The target is osmotically inducible protein C from Mycobacteriaceae.

Target sequence: MTELWVERTGVRRYTGRSTRGAEVLIGSEDVEGVFTPGELMKIALAACSGMSSDQPLRRRLGDDYAATIRVSGAADREQERYPLLEEKLEVDLSGLSEQDRERLLIVVERATDQVCTVGRTLKSGTDVRFGVDERS

Starting minibinder sequence: RTVNDAALDLLDVAVKLHPSFTEEDWRNFDALIVALNRVLNRGTARDLDDFERAFARLMRRFGSPEGERRLAEYRALRRQ

Predicted starting complex, target first:
Amino acid sequence: MTELWVERTGVRRYTGRSTRGAEVLIGSEDVEGVFTPGELMKIALAACSGMSSDQPLRRRLGDDYAATIRVSGAADREQERYPLLEEKLEVDLSGLSEQDRERLLIVVERATDQVCTVGRTLKSGTDVRFGVDERS
Amino acid sequence: RTVNDAALDLLDVAVKLHPSFTEEDWRNFDALIVALNRVLNRGTARDLDDFERAFARLMRRFGSPEGERRLAEYRALRRQ
């Protein structure tokens, strides 16, 4: 089973790691070359949405299709949460007939809504528990 | 040709009927999407069976010679 952790690597700097060898640099907004925690959350949502729609898109556009998902949402600083996250899939469908485009978009939208685990978790909320293990 | 290709063909049959979908048809279509995702990502015998049943449930209201041909192909590929 994959394990995940973040290790403190400096003042307000952390490195995320996995037992599969993945790495991500995390820090404050003013640090070049790192993501903030909120940015990583938005990127995880966008990537999950893209992966949820990948098979229908590849089937129609080929394995090498290009796509970008823009993601945005400002924090509410009084509540310390993101009340709204927005995503926009950018993909060239100009080579499809109008009927094929309409059918593909239906499948993409329904698949994203039904099978994107990150999106569904954010939409419903989830339990989060925090504990401290005091080690020497 | 794989069972995954046949499953995707069945989804294509179903989505063509969308202009005629009632609210219940849309719920059944969403269930078909969820079942398809399990076929494509896991592909257990139960996943393949659940997808077949979801397709049949959605299509019960519709006569579709194409749907019947594609379903026969899906069943044949499951047996391999």

All structures and binding effects described here are computational predictions, and none was measured experimentally.

## Step 1: positions 5, 26 and 40

The starting design, which is the first reference, receives Asp5Thr, Trp26Lys and Leu40Phe. Binder Asp5 grazes target Arg59, Trp26 rests against target Ile106 and Arg110, and Leu40 meets target Gln55.

The variant underperforms in silico. Thr5 and Phe40 keep their predecessors' contacts, but Lys26 has no stable partner, and binder His18 leaves target Glu102. Losing the broad indole surface is the likeliest cause, especially as it puts a positive charge near an arginine.

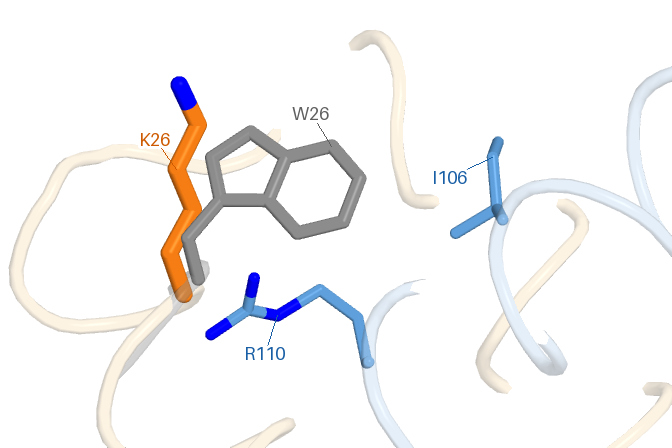
Trp26Lys beside target Ile106 and Arg110, with the old side chain gray, the new one orange and target residues blue. Throughout, dashed lines are the polar contacts of just the one model drawn; the text goes by what most predictions agree on, which may be fewer bonds.

## Step 2: positions 8, 29 and 33

Leu8Met, Phe29Ser and Ile33Thr are made together. In the reference, Leu8 lies against target Arg59, Phe29 against target Arg110, and Ile33 against target Arg110 and Ala111.

By the model, this variant is far less likely to bind. It adopts a different pose, with Met8 at target Arg110, Thr33 at target Arg103 and Ser29 making no lasting contact. Small polar side chains at 29 and 33 probably remove the hydrophobic surface that holds helix 2 in place.

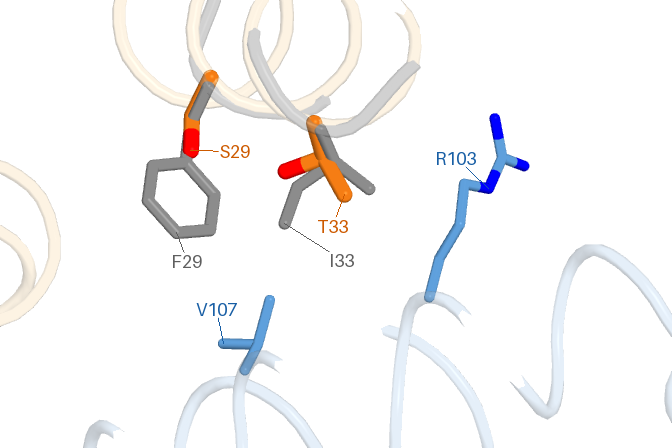
Ile33Thr and Phe29Ser near target Arg103 and Val107, with the old binder superposed on the new pose.

## Step 3: positions 8 and 40

The substitutions are Leu8Trp, in helix 1, and Leu40Glu, in helix 2. Leu8 touches target Arg59, and Leu40 touches target Gln55.

The pair is predicted to improve binding, and the variant becomes the reference. Trp8 spreads across target Gln55, Pro56 and Arg59, while Glu40 only brushes Gln55. A large aromatic ring suits the flat surfaces of proline and arginine, so tryptophan is the more plausible source of the gain, although it is not tested alone.

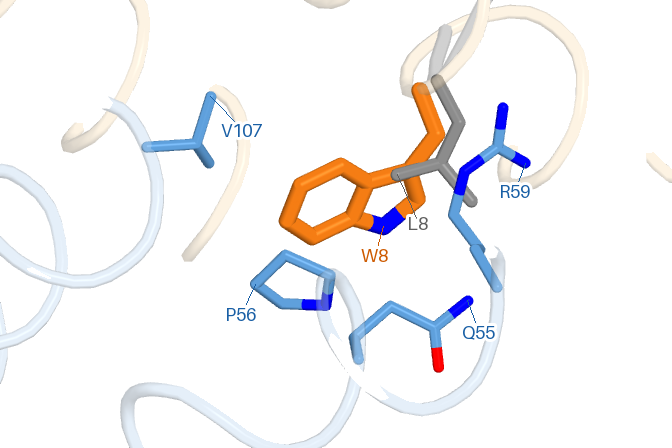
Leu8Trp with target Gln55, Pro56, Arg59 and Val107.

## Step 4: positions 15 and 33

Val15Leu is combined with Ile33Glu. Val15 sits among target Arg103, Ile106 and Val107, and Ile33 covers target Arg110 and Ala111.

The variant underperforms the reference by a wide margin in silico. Both new residues keep the same partners, and only binder His18 loses its contact with target Glu102, so the contacts explain little. Glu33 forms no salt bridge with Arg110 and may pay a price for burying its charge. Crowding by Leu15 is also possible.

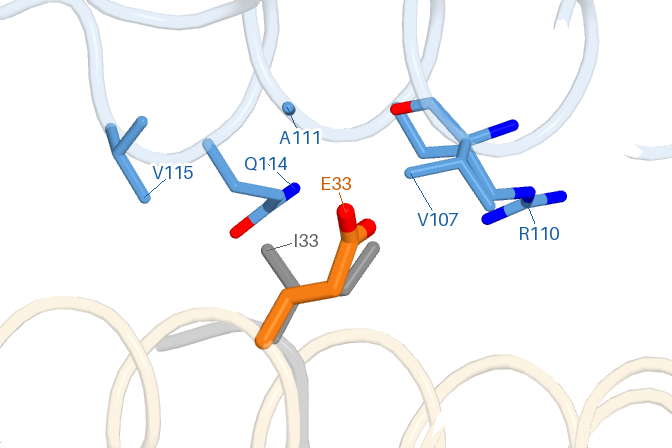
Ile33Glu with target Val107, Arg110, Ala111, Gln114 and Val115.

## Step 5: positions 8, 12 and 16

This step introduces Trp8Tyr, Asp12Ala and Lys16Glu. Trp8 covers target Gln55, Pro56 and Arg59, Asp12 forms salt bridges with target Arg59 and Arg60, and Lys16 lies against target Arg103.

Together, the changes are predicted to impair binding. Glu16 gains a salt bridge to Arg103, but Tyr8 no longer reaches Gln55 and Ala12 has no persistent contact. The new charge pair apparently cannot make up for the smaller ring and the missing aspartate.

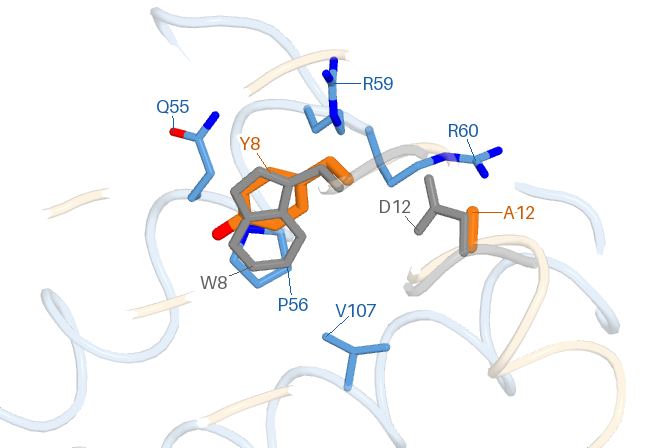
Trp8Tyr and Asp12Ala with target Gln55, Pro56, Arg59, Arg60 and Val107.

## Step 6: positions 12 and 29

Asp12His replaces the acid paired with target Arg59 and Arg60, and Phe29Gly replaces the ring lying against target Arg110.

Binding is much less likely, by the model. His12 only skims Arg60, and Gly29 makes no stable contact. Binder Asp5 and Glu40 now pair with Arg59 in place of Asp9, and binder Val15 loses target Ile106. The variant gives up both charge pairing and hydrophobic bulk, and glycine may also destabilize helix 2.

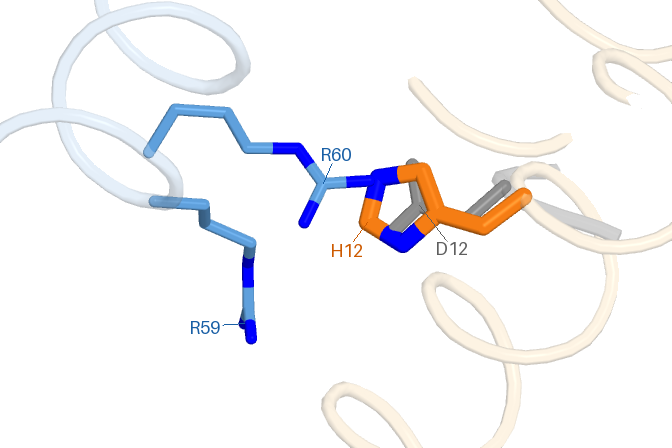
Asp12His beside target Arg59 and Arg60.

## Step 7: positions 29 and 40

Phe29Glu is paired with Glu40Gln. Phe29 contacts target Arg110, whereas Glu40 makes only glancing contact with target Gln55.

The model predicts a large impairment of binding. Gln40 lies against Gln55 and hydrogen-bonds to it, but Glu29 finds no steady partner, despite the nearby arginine. Binder Val15 also loses target Ile106 and Val107, and binder His18 loses target Glu102. This suggests that Phe29 helps to seat helix 1 as well as its own helix.

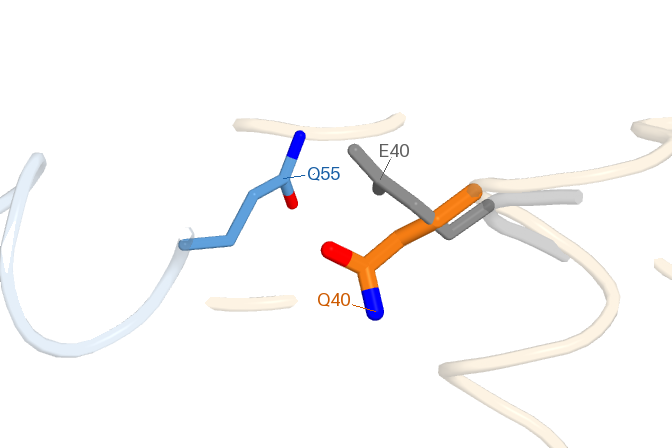
Glu40Gln beside target Gln55.

## Step 8: positions 29 and 40

Phe29Glu is now combined with Glu40Trp, again changing the binder's contact with target Arg110 and its light touch on target Gln55.

In silico, the variant falls far short of the reference. Trp40 rests on Gln55, but Glu29 remains unpaired, and binder Val15 and His18 lose the same contacts as in step 7. The same pattern with two very different residues at position 40 points to the shared Phe29Glu as the cause.

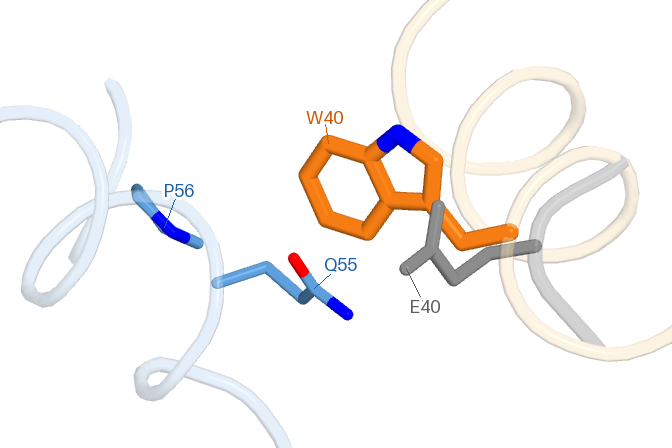
Glu40Trp with target Gln55 and Pro56.

## Step 9: positions 1, 37 and 40

The substitutions are Arg1Gln, Asn37Tyr and Glu40Leu, which restores the starting residue. Arg1, in the terminal loop, has no regular target contact. Asn37 touches target Val115, and Glu40 grazes target Gln55.

This variant outperforms the reference in silico and replaces it, with all three substitutions carried forward. Tyr37 lies against target Ala111 and Val115 and hydrogen-bonds to the backbone of target Ser52. Leu40 regains fuller contact with Gln55, and binder Asn41 gains a hydrogen bond to that residue, while binder His18 loses target Glu102. Gln1 makes no lasting contact, so the gain probably comes from the better fit of helix 2.

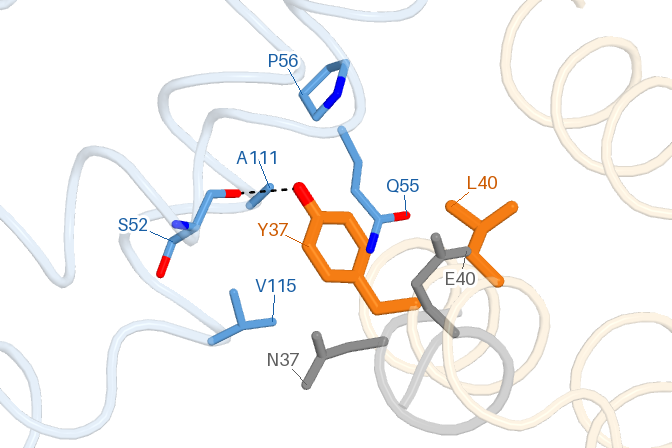
Asn37Tyr and Glu40Leu with target Ser52, Gln55, Pro56, Ala111 and Val115.

## Step 10: positions 12 and 33

Asp12Ser accompanies Ile33Lys. Asp12 bridges target Arg59 and Arg60, and Ile33 rests on target Arg110 and Ala111.

The variant is far less likely to bind, by the model. Its placement on the target is too uncertain for contacts to be assigned. Serine cannot form the aspartate's salt bridges, and lysine would bring a positive charge next to Arg110. Either change could contribute.

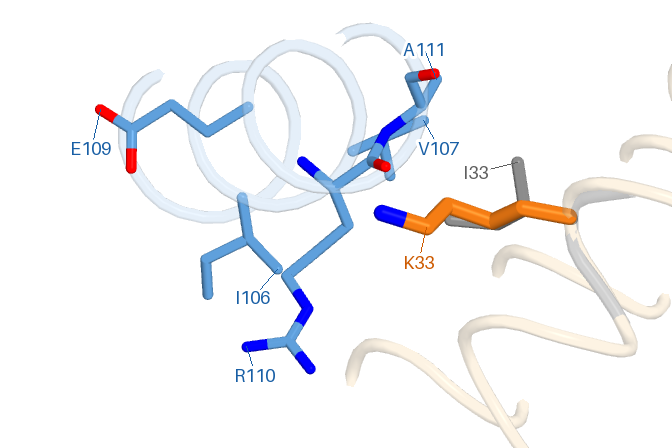
Ile33Lys, with the variant superposed on the earlier design's pose, near target Ile106, Val107, Glu109, Arg110 and Ala111.

## Step 11: positions 34 and 37

Val34Asn and Tyr37Asn both alter helix 2. Val34 touches target Gln114, while Tyr37 contacts target Ala111 and Val115 and hydrogen-bonds to the target's Ser52 backbone.

These substitutions are predicted to impair binding. Asn34 forms a hydrogen bond with Gln114, but Asn37 retains only Val115. The result is consistent with tyrosine contributing to the gain in step 9, since asparagine offers neither its ring surface nor its reach.

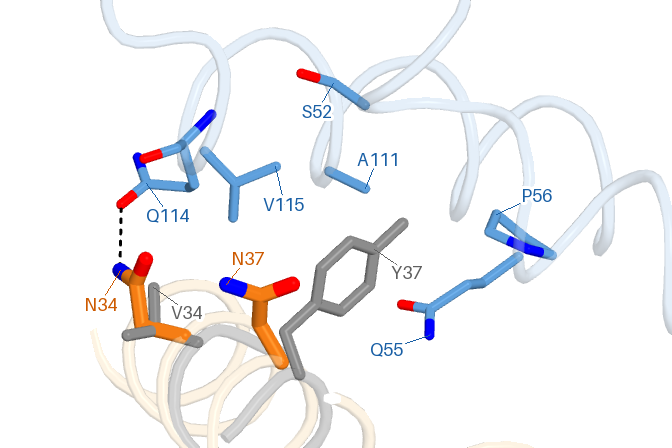
Tyr37Asn and Val34Asn with target Ser52, Gln55, Pro56, Ala111, Gln114 and Val115.

## Step 12: positions 12, 33 and 34

Asp12Glu, Ile33Glu and Val34Ala are introduced. The old residues contact, respectively, target Arg59 and Arg60, target Arg110 and Ala111, and target Gln114.

The variant strongly underperforms in silico. Glu12 pairs only with Arg59, which binder Asp5 also engages. Glu33 keeps Arg110 but trades Ala111 for Gln114, and Ala34 makes a backbone hydrogen bond to Gln114. Binder Asp30 no longer rests against Gln114, and Tyr37 loses target Ser52 and Ala111. As in step 4, a charge at 33 seems poorly accommodated, here perhaps shifting helix 2.

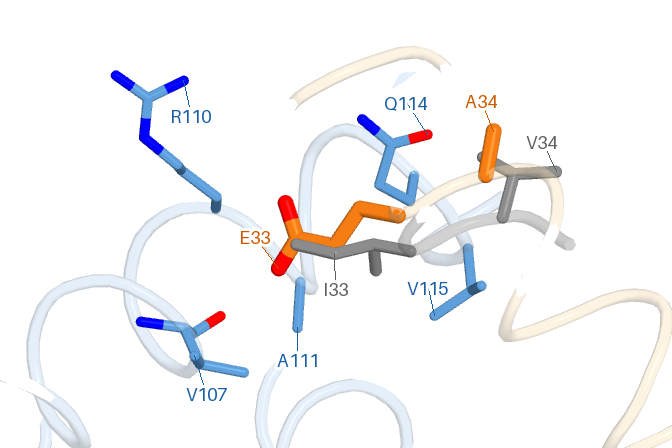
Ile33Glu and Val34Ala with target Val107, Arg110, Ala111, Gln114 and Val115.

## Step 13: positions 8, 9 and 29

This step makes Trp8Leu, Asp9Thr and Phe29Leu. Trp8 spans target Gln55, Pro56 and Arg59, Asp9 forms a salt bridge with Arg59, and Phe29 lies against target Arg110.

The model rates the variant less likely to bind. Leu8 misses Pro56, Thr9 merely brushes Arg59, and Leu29 only lightly touches target Ile106 and Arg110. Binder His18 regains target Glu102, but Asn41 loses its hydrogen bond to Gln55. The decline is milder than in the variants with serine, glycine or glutamate at 29, perhaps because leucine preserves some hydrophobic bulk.

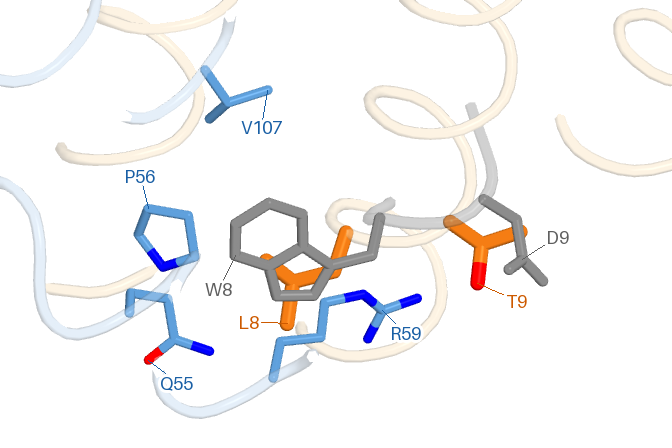
Trp8Leu and Asp9Thr with target Gln55, Pro56, Arg59 and Val107.

## Step 14: positions 8, 37 and 40

Trp8Tyr, Tyr37His and Leu40Ile are combined. Trp8 contacts target Gln55, Pro56 and Arg59, Tyr37 contacts target Ser52, Ala111 and Val115, and Leu40 contacts Gln55.

The variant underperforms in silico. Tyr8 hydrogen-bonds to Gln55 and keeps Arg59 but loses Pro56, and His37 retains only Val115. Ile40 still meets Gln55, although binder Asn41 no longer bonds to it. Aromatic character alone seems insufficient at 8 and 37, where smaller rings cover less of the target.

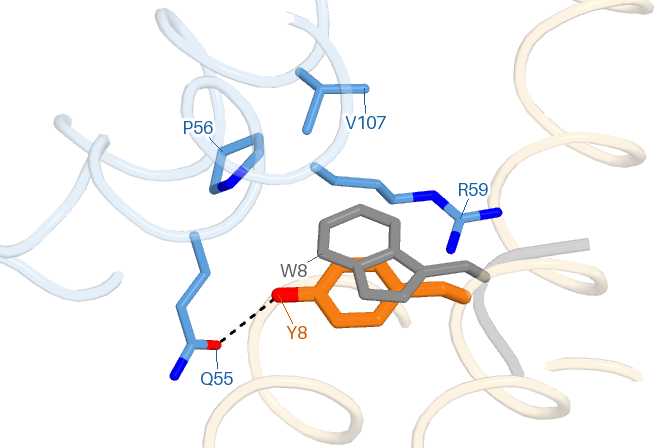
Trp8Tyr with target Gln55, Pro56, Arg59 and Val107.

## Step 15: positions 16 and 18

Lys16Arg and His18Tyr both lie in helix 1. Lys16 sits against the like-charged target Arg103, and His18 touches target Ile106.

Predicted binding is essentially unchanged, and the reference is kept. Arg16 preserves both the contact and the charge repulsion. Tyr18 keeps Ile106 and adds a hydrogen-bonded contact with target Glu102. That bond may be worth little if it is exposed to competing water.

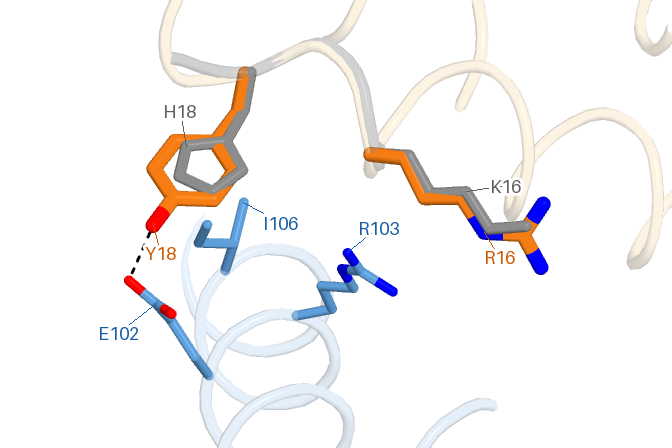
His18Tyr and Lys16Arg with target Glu102, Arg103 and Ile106.

## Step 16: positions 18, 76 and 78

His18Tyr is combined with Ala76Arg and Arg78Ala. His18 touches target Ile106, while the other two residues, in helix 4, have no regular target contact.

The variant performs about as well as the reference in silico and is not adopted. Arg76 and Ala78 remain out of the interface. Tyr18 contacts only Ile106, suggesting that its bond to target Glu102 in step 15 is not a firm feature.

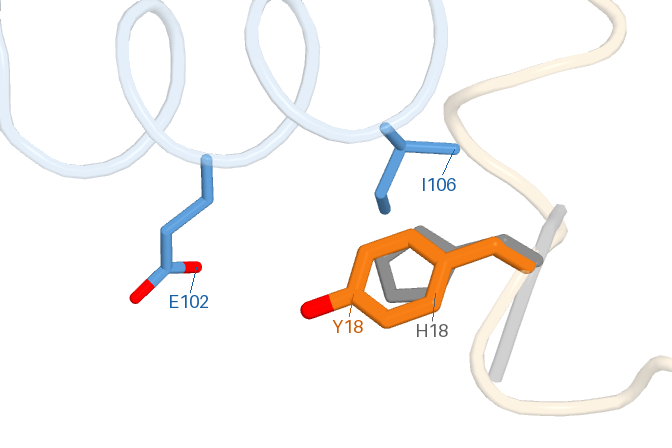
His18Tyr with target Glu102 and Ile106.

## Final design

The best design is the one from step 9, which differs from the start by Arg1Gln, Leu8Trp and Asn37Tyr. It far outperforms the starting design in silico, and its interface is predicted with confidence.

Final sequence: QTVNDAAWDLLDVAVKLHPSFTEEDWRNFDALIVALYRVLNRGTARDLDDFERAFARLMRRFGSPEGERRLAEYRALRRQ

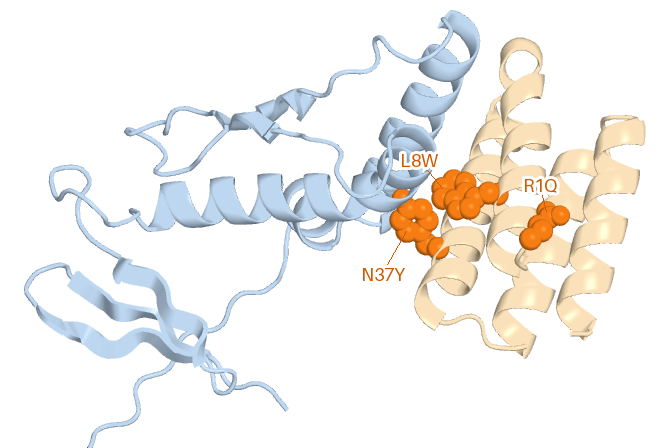
The final complex, with the target pale blue, the binder pale orange and side chains that differ from the start shown as orange spheres.

## What the target wants from a binder

The predictions favor a hydrophobic face on binder helices 1 and 2, accompanied by acids that meet the target's arginines. Because substitutions were always made in groups, the preference at any single position is an inference.

Binder Phe29 and Ile33, against target Arg110 and Ala111, appear the most sensitive: every variant with glycine or a polar or charged residue at either position fares much worse in the model. Leu11, Val15 and Trp26 continue this nonpolar surface over target Ile106 and Val107. Large aromatics are favored where they can reach additional target surface, with tryptophan at 8 over Gln55, Pro56 and Arg59, and tyrosine at 37 across Ala111 and Val115 to the Ser52 backbone. Leucine at 40 and asparagine at 41 engage target Gln55.

Aspartate is favored at 12, where it pairs with both target Arg59 and Arg60. Binder Asp9 adds a salt bridge to Arg59, and Asp30, never varied, pairs with target Arg110. The changes tried at 18, 76 and 78, and arginine at 16, make little predicted difference. The predictions argue against shrinking the aromatics, removing the aspartate at 12, or placing a charge at 29 or 33, even an acid next to Arg110.